Designing a minibinder against a DUF2845 domain-containing protein

A tryptophan near the end of the target chain, together with a phenylalanine, a tyrosine and a threonine, formed a largely aromatic patch in the binding site. The target was a DUF2845 domain-containing protein, possibly a single domain of it. Every structure and binding outcome described here was computed rather than measured.

Target sequence: MISWLTFNEGFSRFQISKILLTVFAWSWGLPVFAQGQVLITPNFRIEIERLCPQGVVVCDHIRYVGTDRKTGSSINLMGRSHHTTGADGVTPSRFLGYVFENGEYKYIISTEGQLRILQGETVILEEKGEWQ

Starting binder sequence: SEEIKEELIKNIKDSKRLKKEFLEAVASKDGKFQKELEYYYAKFEEKDKYLQKFIKKIEKIEDVIEAEELFSEIDEIKFYQRYLIKKVKRLN

The two are predicted to dock like this:
């Protein structure tokens, strides 16, 4: 039981030398790939990037970039992680996805890839997407 | 509590399964994707480090509320790790 942590520290010997050598050689270079998660819905391409340090339970610095796939127009929002509440009724418990606000509009993105846009309390758009 | 222990055991199993699935996906990819694979591997391992850290913390926790906070972090990490596995599998 305890040894599985030690086992994972070692990482498979057949993988370590390949990966360590290459990662070290490029440690000075630029990140060459997308820094966030991408969700594609029928109408939108959505990029989401968590900006909080690891260990922050309720992150409120999550970047949203939504691009209309038909027009190319985009918006940028800042939002937070979405959670259920725990046994005390206030402490976050289960991670559900993300919430972003833009004036009277609220954008809710689930871990399953559903986008919901609310205006006030009214759902004005609901789309199922695919995480890329 | 018994509920915390059960959830913890589930997450330990999940972490091993996700790592196995990720490494298998990486091993299946053409060498032309070396740069992408190195990036995703680094991101996966970073998340796995925190996942294991939180598991170790929960082992010592008696307060249900404190444990729930860490399980919330573990949920988010597992979601991101599943996303990385999908990214690797889509490299074609």
């Amino acid at each position: 039981m305890i040894s599985w942590l030690t086992f994972n520290e070692g990482f498979s010997r057949f993988q370590i030398s390949k990966i360590l050598l290459t990662v070290f050689a490029w440690s000075w270079g630029l990140p060459v790939f997308a820094q966030g998660q991408v969700l594609i819905t029928p109408n939108f391409r959505i990029e989401i990037e968590r900006l909080c340090p690891q260990g922050v339970v309720v992150c409120d610095h999550i970047r949203y970039v939504g691009t209309d796939r038909k027009t190319g127009s985009s918006i940028n929002l800042m939002g937070r992680s979405h959670h259920t509440t725990g046994a005390d009724g206030v402490t976050p418990s289960r991670f559900l996805g993300y919430v972003f606000e833009n004036g009277e509009y609220k954008y809710i993105i689930s871990t399953e890839g559903q986008l919901r846009i609310l205006q006030g309390e009214t759902v004005i758009l609901e789309e199922k997407g695919e995480w890329q | 509590s018994e509920e915390i222990k059960e959830e913890l055991i589930k997450n330990i199993k999940d972490s091993k399964r996700l790592k196995k699935e990720f490494l298998e996906a990486v091993a299946s990819k053409d060498g032309k994707f070396q740069k992408e694979l190195e990036y995703y591997y680094a991101k996966f391992e970073e998340k796995d480090k925190y996942l294991q850290k939180f598991i170790k913390k929960i082992e010592k926790i008696e307060d249900v509320i404190e444990a729930e906070e860490l399980f919330s972090e573990i949920d988010e990490i597992k979601f991101y790790q599943r996303y990385l596995i999908k990214k690797v599998k889509r490299l074609n």

The binder was a helical protein of 92 residues. Its third helix ran from target Asp88 and Thr91 to the aromatic patch around Trp131, while its second helix met target Phe33 and Gln54. Each trial was compared with the reference, the best design up to that point, which at first was the starting binder.

Trial 1 changed binder glutamate 36 to lysine in the second helix, where the glutamate had rested against target Phe33. For this binder, the mutation was predicted to hinder binding severely, and it was dropped. The variant could not be placed reliably on the target. Charge reversal may have been responsible, although the contact with Phe33 did not explain so large an effect.

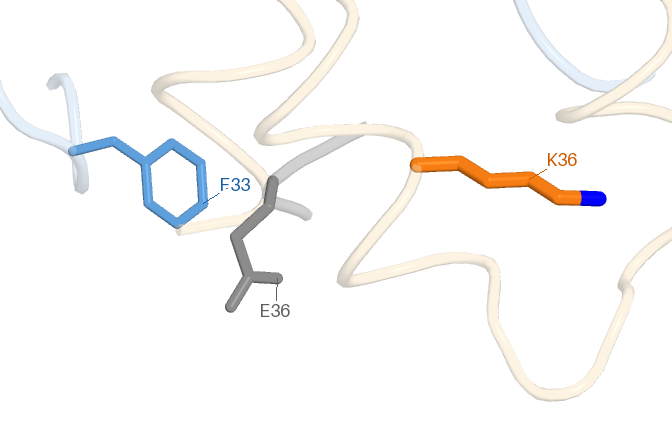
Binder glutamate 36 to lysine, overlaid on the earlier pose, with the old side chain in gray, the new one in orange and target Phe33 in blue. Throughout, dashed lines are the polar contacts of just the one model drawn; a bond that most other predictions lack is treated as absent in the text.

Trial 2 changed binder glutamate 73 to isoleucine, at a third-helix position touching target Val57. Once isoleucine was in the sequence, predicted affinity was far lower, so glutamate stayed. No dependable bound arrangement emerged. Isoleucine might seem a natural partner for valine, but this spot probably also called for hydrogen bonds, which a hydrocarbon side chain cannot supply.

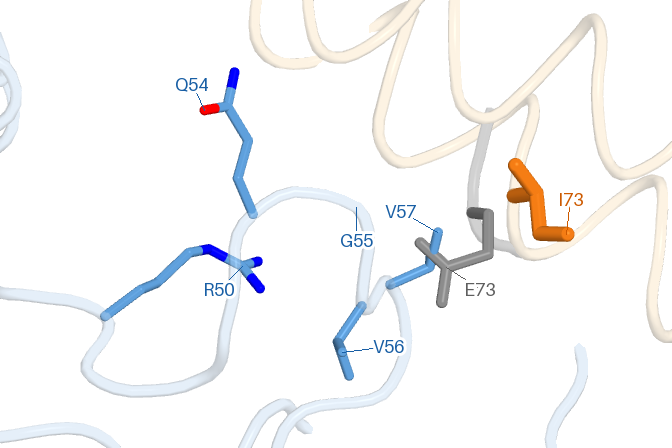
Binder glutamate 73 to isoleucine, with target Arg50, Gln54 and Val57.

Trial 3 changed binder aspartate 75 to asparagine. This third-helix aspartate had formed a salt bridge with target Arg94 and leaned on Phe95. With asparagine, the binder was expected to bind far less tightly, and the reference stood. Its position on the target became uncertain. Because asparagine keeps roughly the shape of aspartate but lacks its charge, attraction to Arg94 was probably what mattered.

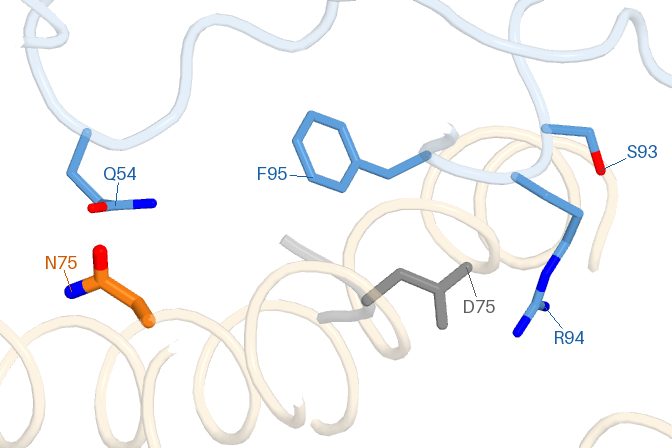
Binder aspartate 75 to asparagine, overlaid on the earlier pose, with target Ser93, Arg94 and Phe95.

Trial 4 changed binder lysine 43 to glutamine in the second helix, where the lysine had made no lasting target contact. The mutation was predicted to help binding, and the variant became the reference. Gln43 settled against target Phe33 as the binder shifted. Binder Ala42 also reached Phe33 and Lys47 hydrogen-bonded to target Gln35, while Glu7 lost its salt bridge with target Arg94. A shorter, neutral side chain may have let the helix approach the ring more easily.

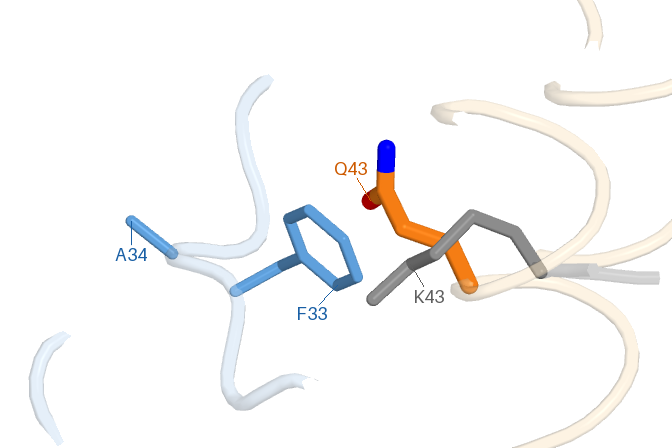
Binder lysine 43 to glutamine, with target Phe33 and Ala34.

Trial 5 changed binder isoleucine 61 to threonine, in the loop before the third helix. The isoleucine had no consistent partner on the target. Once threonine was in place, computed affinity was higher, and the mutation joined Gln43 in the reference. Thr61 had no consistent partner either, but the binder moved, bringing its Phe54 against target Gly55 and Val57 and drawing its Ala42 and Gln43 off Phe33. The benefit was presumably indirect, perhaps through how the loop positioned the helices.

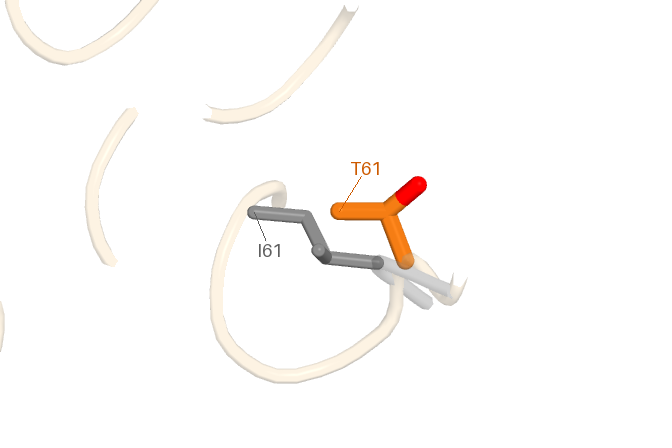
Binder isoleucine 61 to threonine, with no target residue near enough to draw.

Trial 6 changed binder glutamate 73 to lysine. In the current reference, the glutamate formed a salt bridge with target Arg50, touched Val57 and hydrogen-bonded to the Val58 backbone. With lysine, the binder was expected to bind much less tightly, and the mutation was discarded. Lys73 lay against both valines but made neither polar interaction, and the shifted binder lost second-helix contacts with target Gln54 and Gly55. Losing those polar links without replacement was the likely cost.

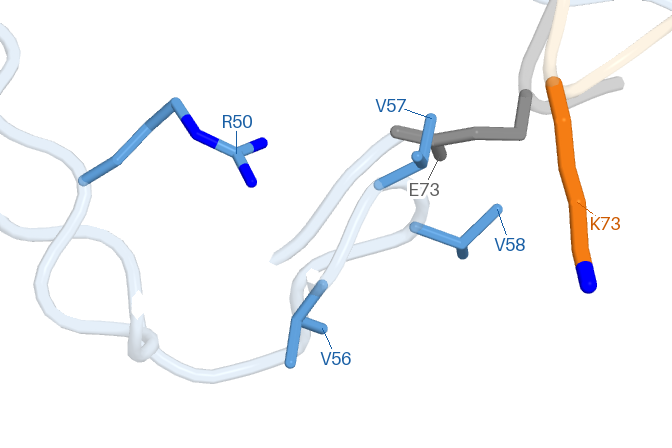
Binder glutamate 73 to lysine, with target Arg50, Val57 and Val58.

Trial 7 changed binder phenylalanine 79 to leucine. From the third helix, the ring had nestled among target Phe95, Tyr98, Thr111 and Trp131. For this binder, leucine was predicted to hinder binding greatly, and it was not kept. The modelling gave no trustworthy complex. Leucine is hydrophobic too, but it probably lacked the breadth and flat face needed to span this patch.

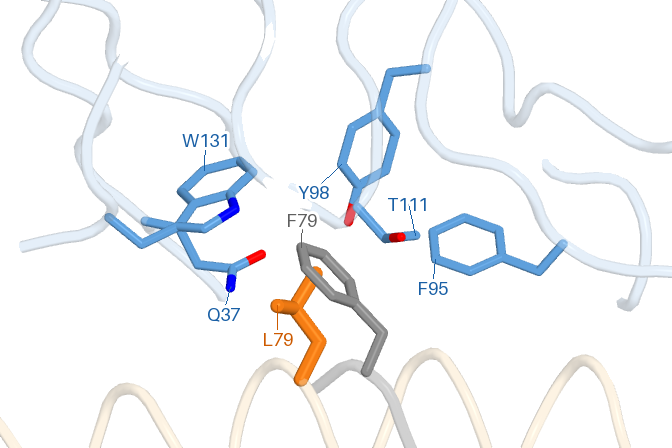
Binder phenylalanine 79 to leucine, with target Phe95, Tyr98, Thr111 and Trp131.

Trial 8 changed binder phenylalanine 79 to threonine, replacing the same ring in the same patch. Once threonine was in the sequence, predicted affinity was far lower, and phenylalanine remained. Again the binder had no reliable placement. A small, polar side chain would probably leave much of the aromatic surface uncovered.

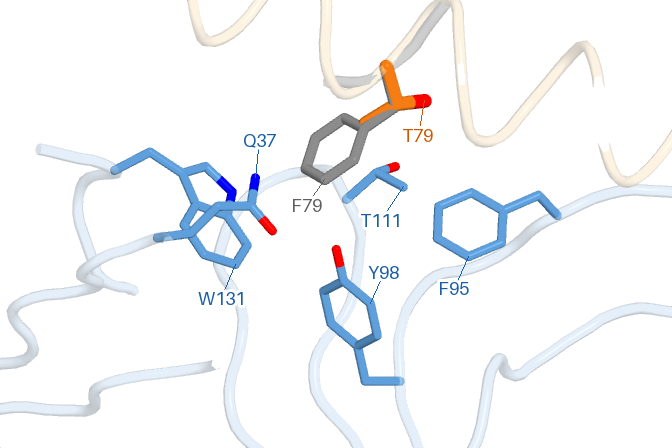
Binder phenylalanine 79 to threonine, overlaid on the earlier pose, with target Phe95, Tyr98, Thr111 and Trp131.

Trial 9 changed binder isoleucine 65 to asparagine, early in the third helix, where the isoleucine had touched target Thr91. With asparagine, the binder was expected to bind more tightly, and this variant became the reference. Asn65 kept the Thr91 contact and added a hydrogen bond to target Asp88. Binder Gln43 returned to target Phe33, although Lys86 lost its bonds to target Glu130 and Trp131. An amide plausibly suited this polar target loop better than a hydrocarbon did.

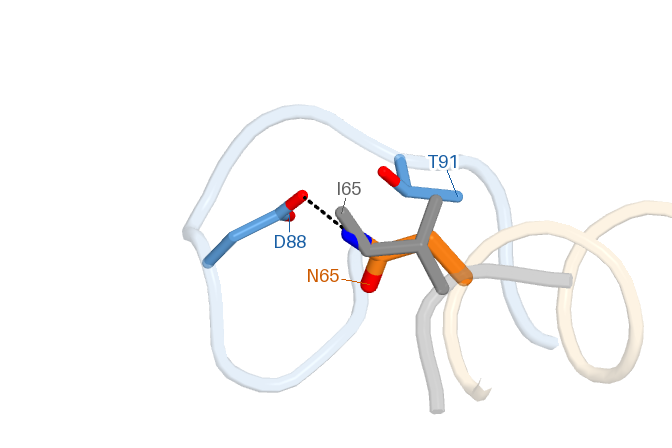
Binder isoleucine 65 to asparagine, with target Asp88 and Thr91.

Trial 10 tested binder phenylalanine 79 to threonine in the updated reference, where the ring still met target Phe95, Tyr98, Thr111 and Trp131. The mutation was predicted to hinder binding severely and was set aside. This time the contacts could be read: Thr79 reached Phe95 and Thr111 but neither Tyr98 nor Trp131. That supported the inference that a large ring was needed to bridge the patch.

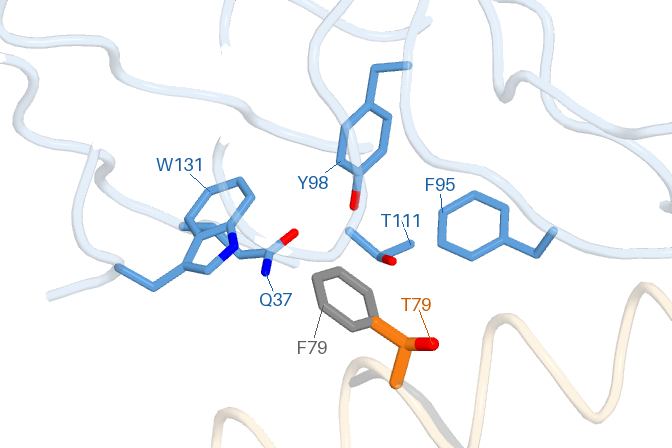
Binder phenylalanine 79 to threonine, with target Gln37, Phe95, Tyr98, Thr111 and Trp131.

Trial 11 changed binder glutamate 69 to glutamine. This third-helix residue had lain against target Val57 and Val58 and shared a backbone hydrogen bond with Pro92. Once glutamine was present, computed affinity was lower, so the reference was retained. Gln69 preserved those contacts and also pressed against Pro92, but binder Glu68 and Ser72 lost interactions with target Ser93, and Leu70 left target Val57. The mutated residue's own contacts did not explain the decline, which may have come from these neighbors.

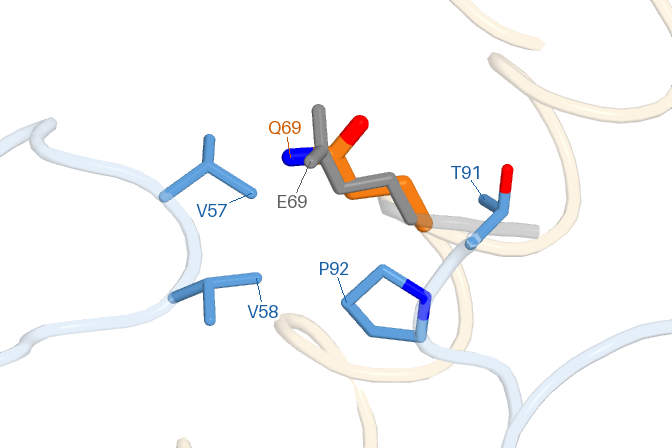
Binder glutamate 69 to glutamine, with target Val57, Val58 and Pro92.

Trial 12 changed binder tyrosine 83 to glutamine. One helical turn beyond Phe79, the tyrosine had contacted target Gln37, Trp131 and Gln132 and hydrogen-bonded to the Val38 backbone. With glutamine, the binder was expected to bind far less tightly, and tyrosine stayed. Gln83 held only the Trp131 contact, and the binder shifted, giving up second-helix contacts as well. Tyrosine probably fitted because its ring covered the surface while holding a hydroxyl within reach of the target backbone.

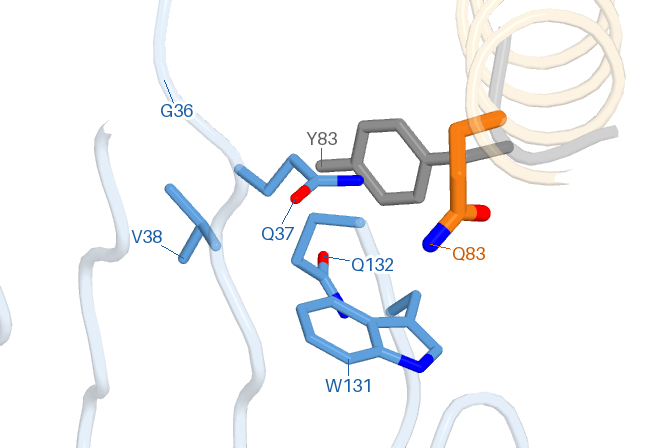
Binder tyrosine 83 to glutamine, with target Gln37, Val38, Trp131 and Gln132.

Trial 13 changed binder lysine 86 to isoleucine, late in the third helix, where the lysine only grazed target Glu130 and Trp131. For this binder, the mutation was predicted to hinder binding, and it was not carried forward. Ile86 sat against target Trp131 and Gln132, but the binder moved and lost contacts from its second helix to target Gln35, Gln54 and Gly55. Closer packing in one place apparently came at the expense of the fit elsewhere.

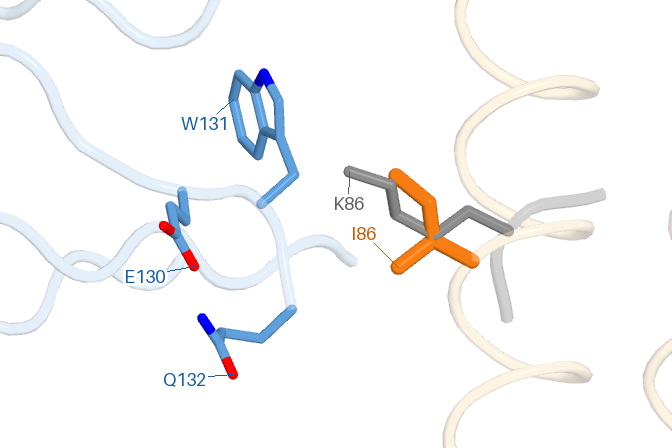
Binder lysine 86 to isoleucine, with target Glu130, Trp131 and Gln132.

Trial 14 changed binder glutamate 69 to lysine, reversing the charge beside target Val57, Val58 and Pro92. Once lysine was in the sequence, predicted affinity was essentially unchanged, and the reference kept its glutamate. Lys69 maintained both valine contacts and the backbone hydrogen bond. These interactions need no particular charge, so loss of negative charge was unlikely to explain the earlier glutamine result.

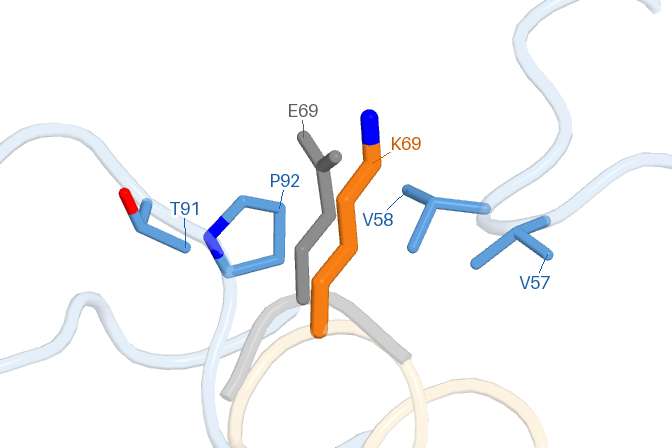
Binder glutamate 69 to lysine, with target Val57, Val58 and Pro92.

Trial 15 changed binder tyrosine 41 to glycine in the second helix, where the ring by now only brushed target Ile19. With glycine, the binder was expected to bind about as tightly, and the reference stood. Gly41 made no persistent target contact, and the other contacts were unaltered. The ring evidently contributed little at this edge of the site.

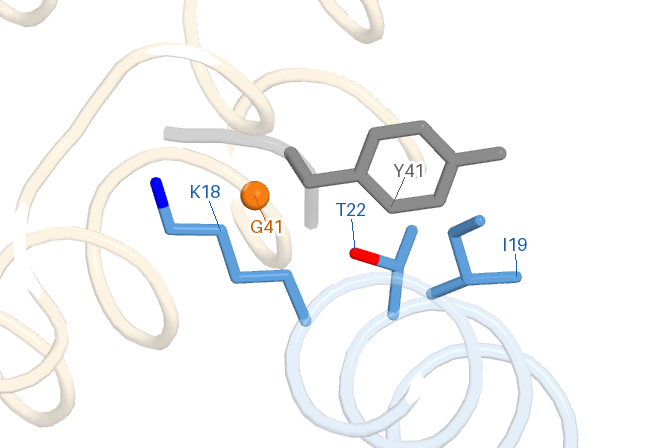
Binder tyrosine 41 to glycine, with target Lys18, Ile19 and Thr22.

Trial 16 changed binder glutamate 73 to arginine, replacing the partner of target Arg50, Val57 and the Val58 backbone. The mutation was predicted to be roughly binding-neutral and was not adopted. Arg73 lay near the like charge of Arg50, yet it kept the Val57 contact and hydrogen-bonded to the target Gln54 side chain and the backbones of Gln54 and Val56. These bonds, absent with lysine, may have offset the repulsion and the lost salt bridge.

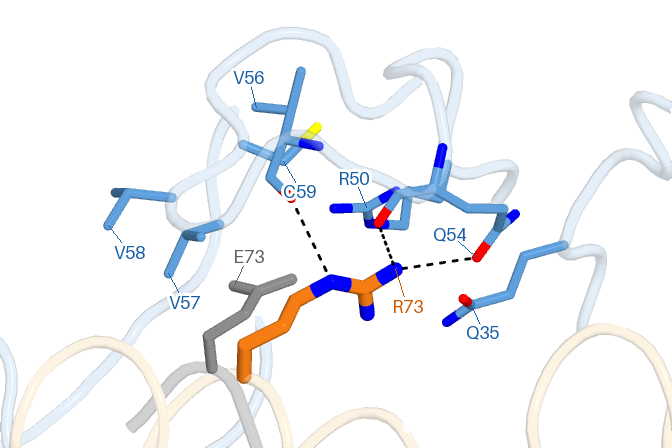
Binder glutamate 73 to arginine, with target Arg50, Gln54, Val56 and Val57.

The best design overall came from trial 9 and combined lysine 43 to glutamine, isoleucine 61 to threonine and isoleucine 65 to asparagine. It was predicted to bind far better than the starting binder, and its interface was modelled with confidence.

Final binder sequence: SEEIKEELIKNIKDSKRLKKEFLEAVASKDGKFQKELEYYYAQFEEKDKYLQKFIKKIEKTEDVNEAEELFSEIDEIKFYQRYLIKKVKRLN

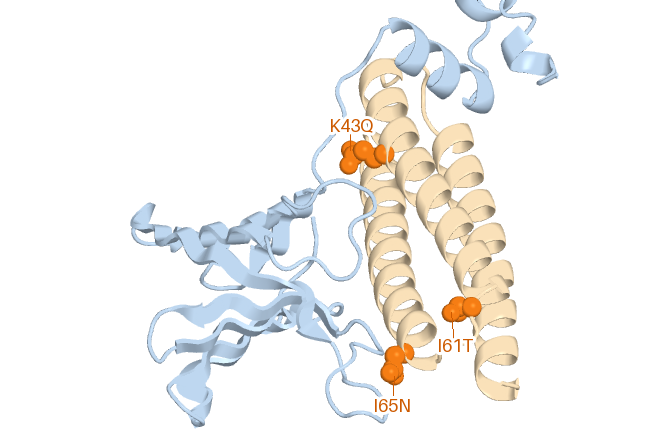
The whole final complex, with the target in pale blue, the binder in pale orange and side chains that differ from the start as orange spheres.

For this target, the predictions favored an interface carried mainly by the binder's third helix. They called for a broad aromatic ring at position 79 against the target's Trp131 patch, a tyrosine at 83 reaching the target Val38 backbone, and a negative charge at 75 facing target Arg94. Position 73 appeared to need a side chain able to make several polar links, either glutamate paired with target Arg50 or arginine bonded to the nearby loop. Binder Glu76 also paired with Arg50, though it was never varied. Around this core, the predictions preferred neutral polar residues on the binder: glutamine at 43 beside target Phe33, threonine at 61 in the loop, and asparagine at 65 beside target Asp88.

The predictions weighed most heavily against smaller, nonaromatic residues at binder positions 79 and 83, asparagine at 75, isoleucine or lysine at 73, and lysine at 36. They also disfavored glutamine at 69 and isoleucine at 86, while tolerating lysine at 69 and glycine at 41.